# Substitutions in a minibinder against Francisella tularensis RuvC

The target is the crossover junction endodeoxyribonuclease RuvC from Francisella tularensis subsp. mediasiatica.

Target sequence: MVILGIDPGSRITGFGVIKVQDNKIYYVASGCIRITEITTPKRLKQIADGITQIINIYAPTEAAIEQIFMFQNPMGAIKLGQARGVAMCTLAINNLEVSEYSAKQIKQAVVGTGGAAKSQVQHMVQSLLGLSKKPPEDAADALAIAICHYHSSKSLAKISGASRVSQKRIK

Starting binder sequence: QREEEEKVRRVMERLQRVAEEQGKVPPGFPRFPIGLIEIDLLNLIGPGGKENFLLVLRYMRKEAEKYPEEVRRAIEEALEELEQ

Modelled complex:
């Protein structure tokens, strides 16, 4: 099982890839898509093409994305919504089921508390994956999403015998 | 095992230096640019690190026309070293 975590952003979109083998998680890759184009259609195309490239390199079997709750200005919310929509659509076009997780769920799964600071998330991701260097924040967030998905799917399998969480929100 | 991991590190550092010389990244840039993405190579020492890096190199070779000649040559040399 190979899990792709996406941390969507209109300027930078983070990604993280982990492999699950024998109930253990292993780092595969992390990084970002840096959005450099000026016009909205070209910016959204960069995101789609970047996610497609990640899929072509790492061949994930499952995908996870963070839910965004925002009290930002309307223009920021629209741009983030567009980026997120393109990311989800691209994952779906590539036949990946997309699971969604709240920031609280992700932090709870990785750190053990829903209110964790970003530096705590980075530290725990480094520890859980055995990384020699601390991952950058965007990569750490994306890896944390993938780790959260692993724990959620494992927990659901124990409760109901289900092996996968659908694209509905998980509280 | 350690010799293989040091070989992967040396190859990665060489590719990064070539990218810096081509003006693709500033010196010491923490991420390796590949087409439309930038990657972290955070687990080159652990199990699977070489194979994870080979995935990247094989993709770059497949997209070779997008790279300057010096970068293309460095990719081929890296693959020859790591696939042996």
């Amino acid at each position: 099982m190979v899990i792709l975590g996406i941390d969507p952003g209109s300027r930078i979109t983070g990604f993280g890839v982990i492999k699950v083998q024998d109930n253990k998680i292993y780092y595969v890759a992390s990084g970002c898509i840096r959005i450099t184009e000026i016009t909205t259609p070209k910016r959204l195309k960069q995101i789609a093409d970047g996610i497609t490239q990640i899929i072509n390199i790492y061949a994930p079997t499952e995908a996870a994305i963070e839910q965004i709750f925002m009290f930002q200005n309307p223009m920021g919310a629209i741009k983030l919504g567009q980026a997120r929509g393109v990311a989800m659509c691209t994952l779906a076009i590539n036949n990946l089921e997309v699971s969604e997780y709240s920031a609280k769920q992700i932090k709870q799964a990785v750190v053990g508390t829903g209110g964790a600071a970003k530096s705590q998330v980075q530290h725990m991701v480094q520890s859980l994956l055995g990384l020699s260097k601390k991952p950058p924040e965007d990569a750490a967030d994306a890896l944390a999403i993938a780790i959260c998905h692993y724990h959620s799917s494992k927990s659901l399998a124990k409760i109901s015998g289900a092996s996968r969480v659908s694209q509905k929100r998980i509280k | 095992q350690r010799e293989e991991e040091e070989k992967v590190r040396r190859v990665m550092e060489r590719l990064q230096r070539v990218a810096e010389e081509q003006g693709k990244v500033p010196p010491g840039f923490p991420r390796f640019p590949i087409g439309l993405i930038e990657i972290d190579l955070l687990n080159l020492i652990g199990p699977g690190g070489k194979e994870n890096f080979l995935l990247v190199l094989r993709y770059m070779r497949k997209e070779a026309e997008k790279y300057p000649e010096e970068v293309r040559r460095a990719i081929e040399e890296a693959l020859e070293e790591l696939e042996q």

All structures and effects described here are computed predictions, plausible but untested by experiment.

## 1. Candidate D40N

Asp40, in the binder's second strand, pairs its backbone with target Ser30. It also hydrogen-bonds to the Ser30 side chain and Gly31 backbone, and rests against target Pro136. The amide substitution is computed to be unfavorable, so the starting design remains the incumbent, the best design so far.

Asn40 keeps the strand pairing and gains a hydrogen bond to target Tyr27, but loses the other bonds and the Pro136 contact. Binder Arg31 also stops packing against the target. The carboxylate probably organizes this patch in a way an amide cannot.

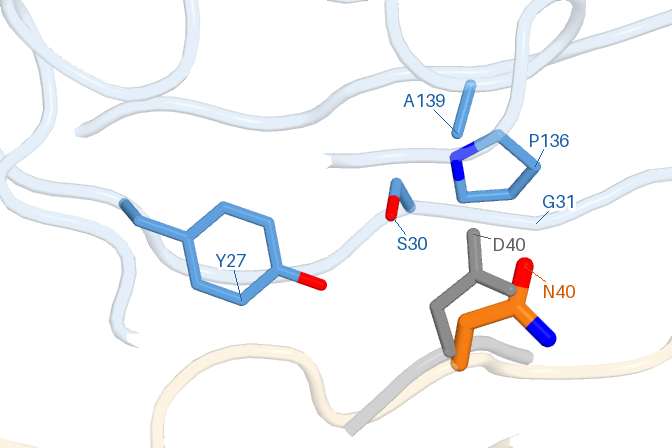
D40N beside target Tyr27, Ser30, Gly31 and Pro136, with the old side chain in gray, the new one in orange and target residues in blue. Here and below, any dashes link polar atoms that lie close in one sampled model; the discussion ignores those that don't recur across predictions.

## 2. Candidate I39M

Ile39, also in the binder's second strand, only grazes target Phe15, Ser30, Gly31 and Tyr58. With methionine here, predicted binding is essentially unchanged, and the incumbent stays.

Met39 lies more fully against Phe15 and Tyr58. The extra contact may be offset by the cost of ordering a flexible side chain.

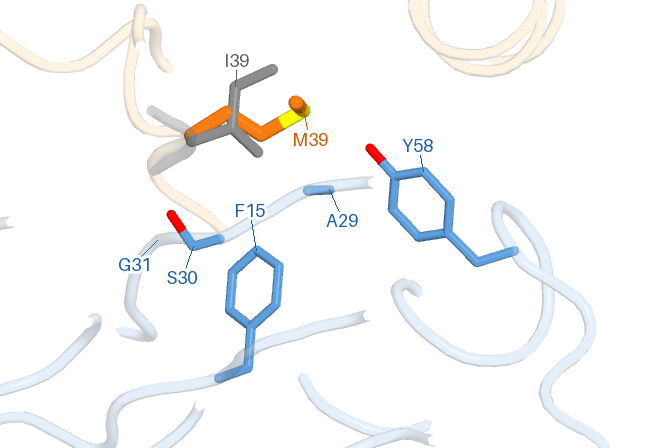
I39M with target Phe15, Ser30, Gly31 and Tyr58.

## 3. Candidate Y59S

Tyr59, in the binder's second helix, lies against Gln53 and Ile57 on a target helix. The serine variant is expected to be a weaker binder and is set aside.

Ser59 makes no lasting contact with the target. It is presumably too small and polar to cover the hydrophobic Ile57.

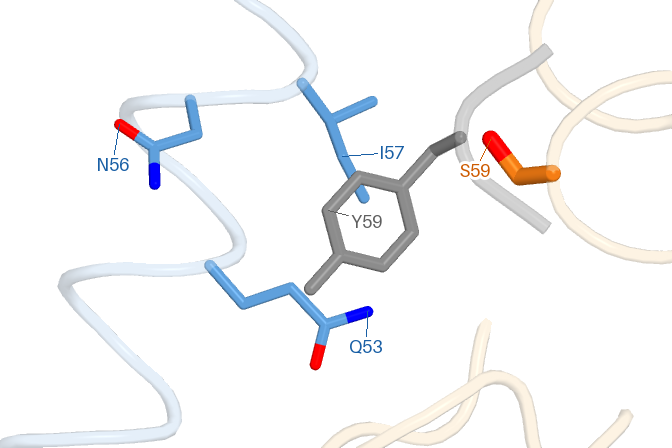
Y59S with target Gln53, Asn56 and Ile57.

## 4. Candidate I34Q

Ile34, in the binder's first strand, hydrogen-bonds through its backbone to target Gln53. Glutamine at this position is expected to hurt, and Ile34 is retained.

Gln34 has no consistent target contact. Binder Leu36 loses its own bond to Gln53, while binder Ile37 comes away from target Phe15 and Gln53. Since the original contact involves the backbone, the effect is probably indirect, with isoleucine helping to shape this segment.

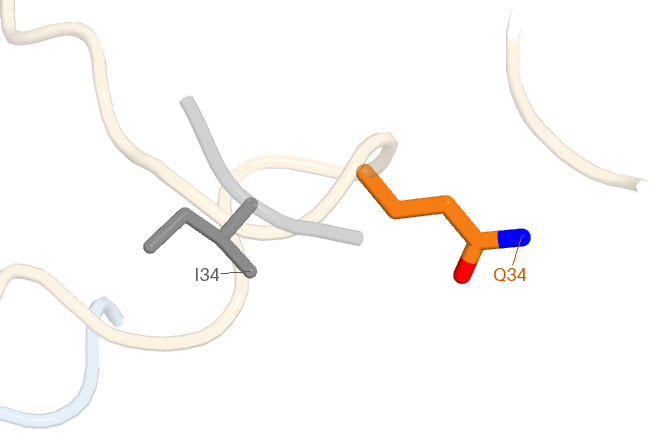
I34Q, with the old binder superimposed on the new pose and no target residue near enough to be drawn.

## 5. Candidate I39V

Valine shortens binder Ile39, which sits at the margin of target Phe15, Ser30, Gly31 and Tyr58. The substitution is computed to be about neutral and is not adopted.

Val39 brushes the same residues. The deleted methyl group apparently contributes little, and valine retains the β-branching that suits a strand.

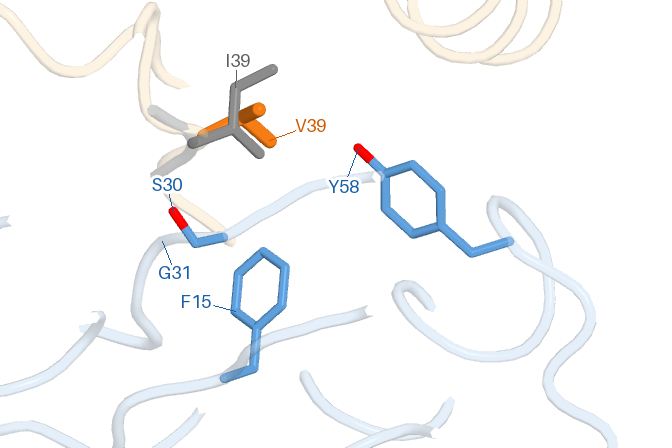
I39V with target Phe15, Ser30, Gly31 and Tyr58.

## 6. Candidate D40V

Valine replaces binder Asp40, which hydrogen-bonds to target Ser30 and Gly31 and touches Pro136. By the model, this candidate is less likely to bind, so the aspartate stays.

Val40 bonds to target Tyr27 and Ser30 through its backbone alone, and binder Arg31 again loses its packing. The resemblance to D40N suggests that strand pairing is insufficient without the interactions of the carboxylate.

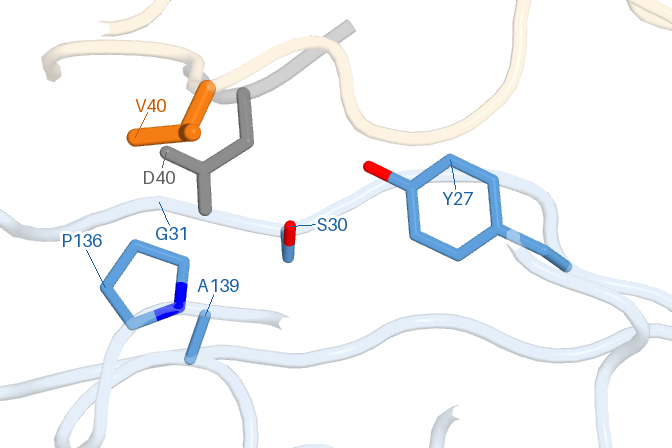
D40V with target Tyr27, Ser30, Gly31 and Pro136.

## 7. Candidate I39Y

An aromatic ring replaces binder Ile39, which is in slight contact with target Phe15, Ser30, Gly31 and Tyr58. Predicted binding is reduced, and the starting design remains the incumbent.

Tyr39 packs against target Phe15, Ile57 and Tyr58 and hydrogen-bonds to Gln53, while the contacts of binder Leu36 rearrange. Given that methionine and valine are tolerated, the ring may be too bulky to fit without shifting its neighbors. Added contacts do not guarantee a better prediction.

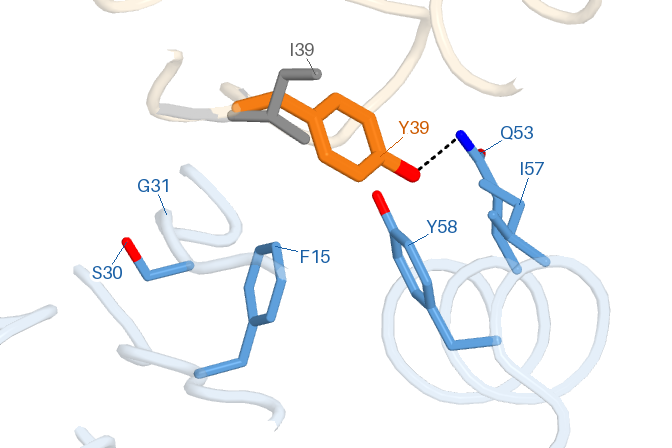
I39Y with target Phe15, Gln53, Ile57 and Tyr58.

## 8. Candidate N52D

Asn52, in the binder's second helix, hydrogen-bonds to the backbone of target Tyr27 and Val28 and leans on Val28. Its conversion to aspartate is computed to be unfavorable and is rejected.

Asp52 loses these bonds and only skims Val28. Asparagine can donate hydrogen bonds to backbone carbonyls, whereas a charged aspartate can only accept them, which likely explains the difference.

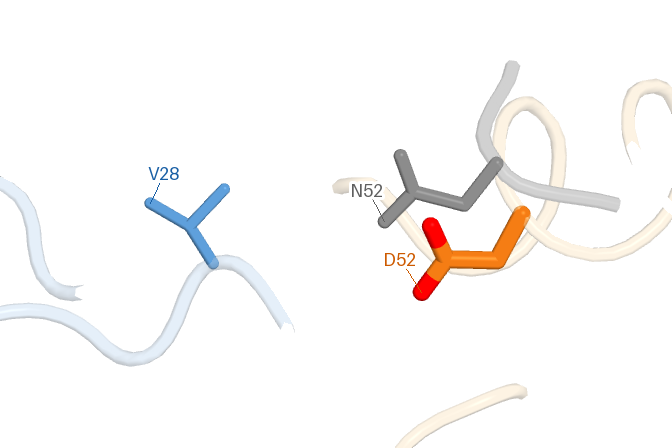
N52D near target Val28, with the old binder superimposed on the new pose.

## 9. Candidate R31N

Arg31, in the binder's first strand, forms a salt bridge with target Asp138 and packs against Gly31, Cys32 and Pro136. It also lies near the like charge of target Arg34. Asparagine is expected to give a weaker binder, and the incumbent stands.

Asn31 makes no persistent target contact. Any relief of repulsion from Arg34 seems to be outweighed by the loss of the salt bridge and packing.

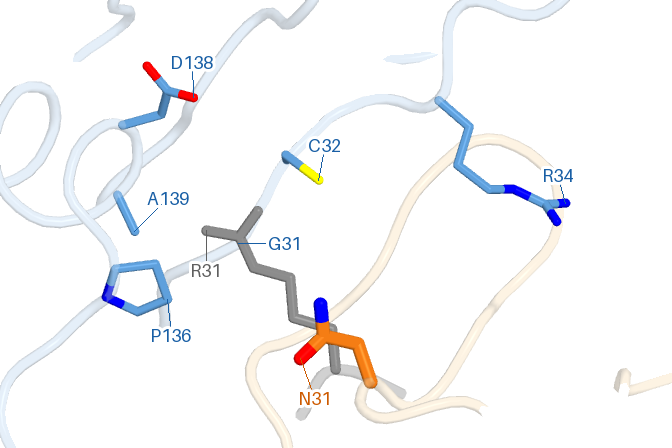
R31N with target Gly31, Cys32, Arg34, Pro136 and Asp138.

## 10. Candidate Y59N

Asparagine takes the place of binder Tyr59, whose ring rests on target Gln53 and Ile57. The substitution is expected to hurt and is not carried forward.

Asn59 still reaches Ile57 but loses Gln53. As with serine, a smaller polar group is probably a poor replacement for the broad face of the ring.

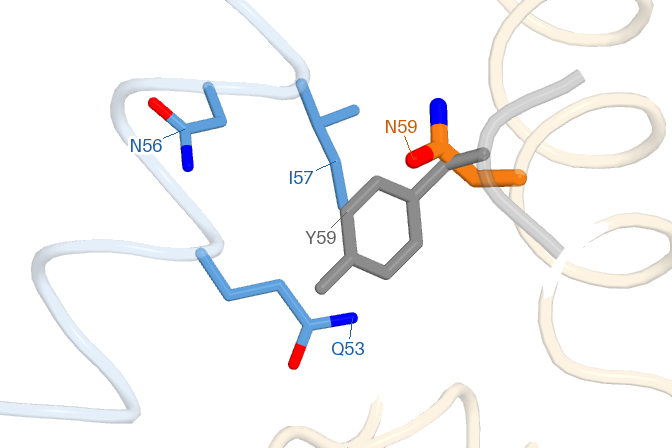
Y59N with target Gln53, Asn56 and Ile57.

## 11. Candidate L36P

Leu36, in the loop between the binder's strands, touches target Asp49 and makes a backbone hydrogen bond to Gln53. With proline, predicted binding is improved, and this candidate becomes the incumbent.

Pro36 gives up the hydrogen bond but fits against Asp49, Gly50 and Gln53. Its compact ring may suit the helix surface left open by target Gly50, and its restricted backbone may hold the loop in the bound shape.

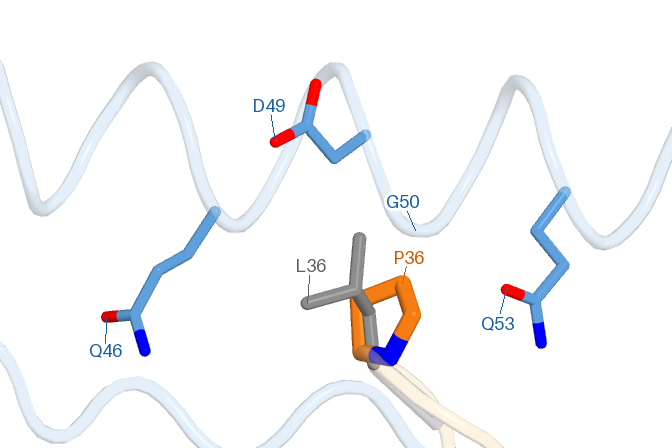
L36P with target Gln46, Asp49, Gly50 and Gln53.

## 12. Candidate E38N

Glu38, in the binder's second strand, pairs its backbone with target Cys32, packs against Cys32 and Arg34, and forms a salt bridge with Arg34. The asparagine variant is expected to be a much weaker binder, so the L36P design remains the incumbent.

Asn38 keeps the pairing, but a hydrogen bond replaces the salt bridge. Farther away, binder Asn52 loses contacts with target Tyr27 and Val28, and binder Leu55 leaves target Tyr58. Lost charge, shorter reach or both could be responsible.

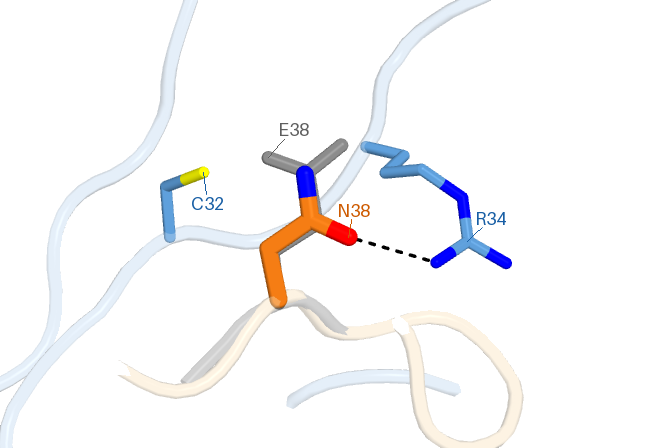
E38N with target Cys32 and Arg34.

## 13. Candidate E38D

Aspartate preserves the charge of binder Glu38, the partner of target Cys32 and Arg34, on a shorter side chain. This substitution is computed to be strongly unfavorable, and Glu38 is kept.

Asp38 retains the pairing, packing and salt bridge, so its contacts do not explain the result. With either shorter residue, binder Pro36 gains a backbone bond to target Arg34 and binder Ile37 meets target Ile33. The length of glutamate may therefore set the spacing between the chains, and charge alone appears insufficient.

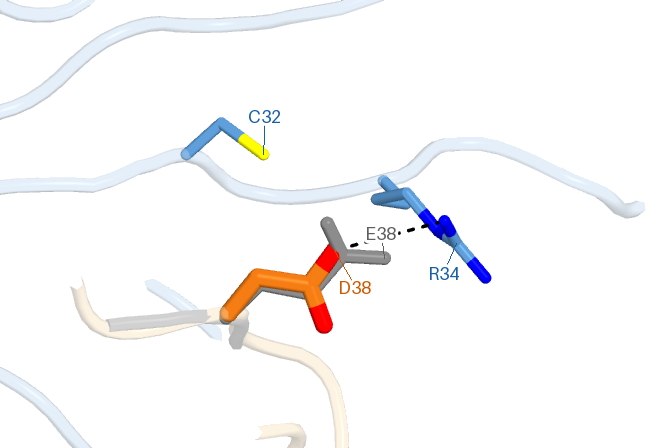
E38D with target Cys32 and Arg34.

## 14. Candidate K24F

Lys24 lies in a binder loop and has no regular contact with the target. The phenylalanine variant is more likely to bind, by the model, and becomes the incumbent, carrying both L36P and K24F.

Phe24 does not engage the target either. Elsewhere, binder Asn43 moves from target Leu131 to Lys133, and binder Leu55 reaches target Ile57. Binder Tyr59 trades its Gln53 contact for a hydrogen bond to the target Asn56 backbone, and binder Ile34 loses its bond to Gln53. These exchanges do not clearly explain the gain, which might arise from packing within the binder.

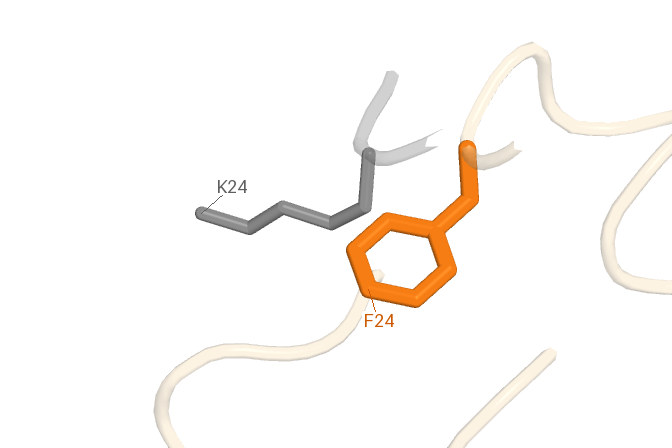
K24F, with no target residue near enough to be drawn.

## 15. Candidate R31I

Isoleucine replaces binder Arg31, which bridges to target Asp138 and lies along Gly31, Cys32 and Pro136. Predicted binding is greatly reduced, and the incumbent is kept.

Ile31 holds no stable contact with the target, and the contacts that appeared with K24F disappear. Together with R31N, this suggests that the site needs the reach and positive charge of arginine, which neither shorter, neutral residue supplies.

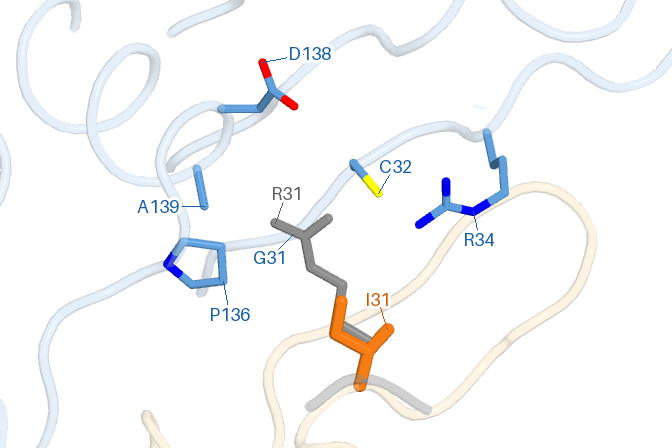
R31I with target Gly31, Cys32, Arg34, Pro136 and Asp138.

## 16. Candidate Y59F

In the incumbent, binder Tyr59 covers target Ile57 and hydrogen-bonds to the Asn56 backbone. Phenylalanine removes its hydroxyl group. The substitution is expected to make little difference, and Tyr59 is retained.

Phe59 loses the hydrogen bond but stays on Ile57. Alongside the serine and asparagine variants, this points to the ring as the useful feature.

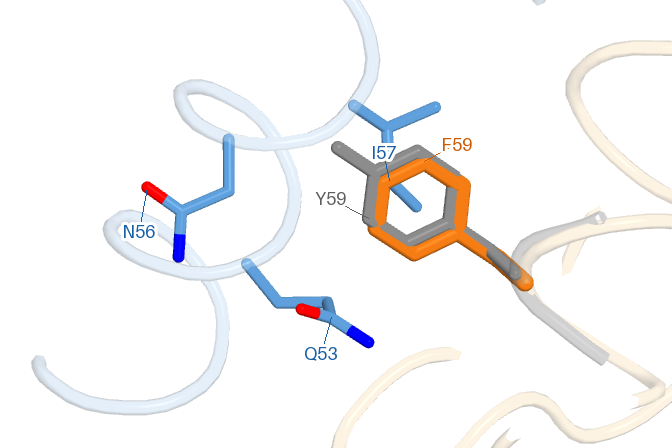
Y59F with target Gln53, Asn56 and Ile57.

## Final design

The best design overall is candidate 14, which combines L36P and K24F. It is expected to be a much stronger binder than the starting design, and its interface is predicted with confidence.

Final binder sequence: QREEEEKVRRVMERLQRVAEEQGFVPPGFPRFPIGPIEIDLLNLIGPGGKENFLLVLRYMRKEAEKYPEEVRRAIEEALEELEQ

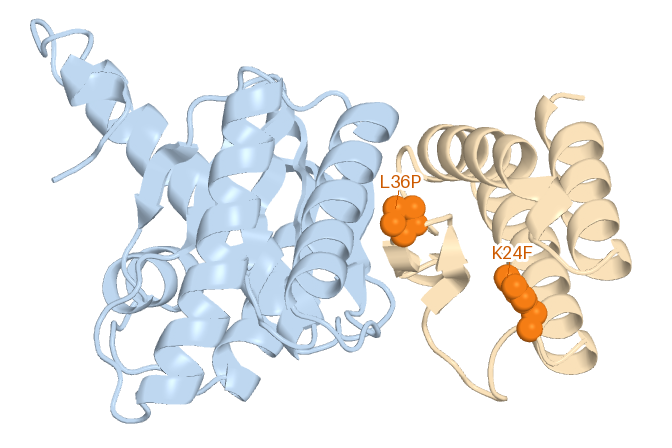
The final complex, with the target in pale blue, the binder in pale orange and the substituted side chains Phe24 and Pro36 as orange spheres.

## What the predictions favor against this target

The predictions favor a binder strand paired with target Ser30 and Cys32 and supported by precisely placed side chains. Binder Glu38 supplies a long acidic partner for target Arg34, Asp40 a carboxylate for target Ser30, and Arg31 a long basic partner for target Asp138. Binder Asn52 adds an amide that bonds to the backbone of target Tyr27 and Val28.

Along the target helix, they favor a compact proline at binder position 36 and an aromatic ring at 59 over target Ile57, with the hydroxyl optional. Binder Ile37 packs against target Phe15 and Ile54, and binder Leu55 against Ile57 and Tyr58, although neither is varied here. Binder position 39 accepts isoleucine, valine or methionine. Binder Phe24 and Ile34 are also preferred, probably for indirect reasons.

The changes to avoid in the binder, according to the model, are shortening Glu38 even with its charge intact, neutralizing Arg31 or Asp40, making Asn52 acidic, placing a bulky tyrosine at 39, and putting glutamine at 34 or a small polar residue at 59.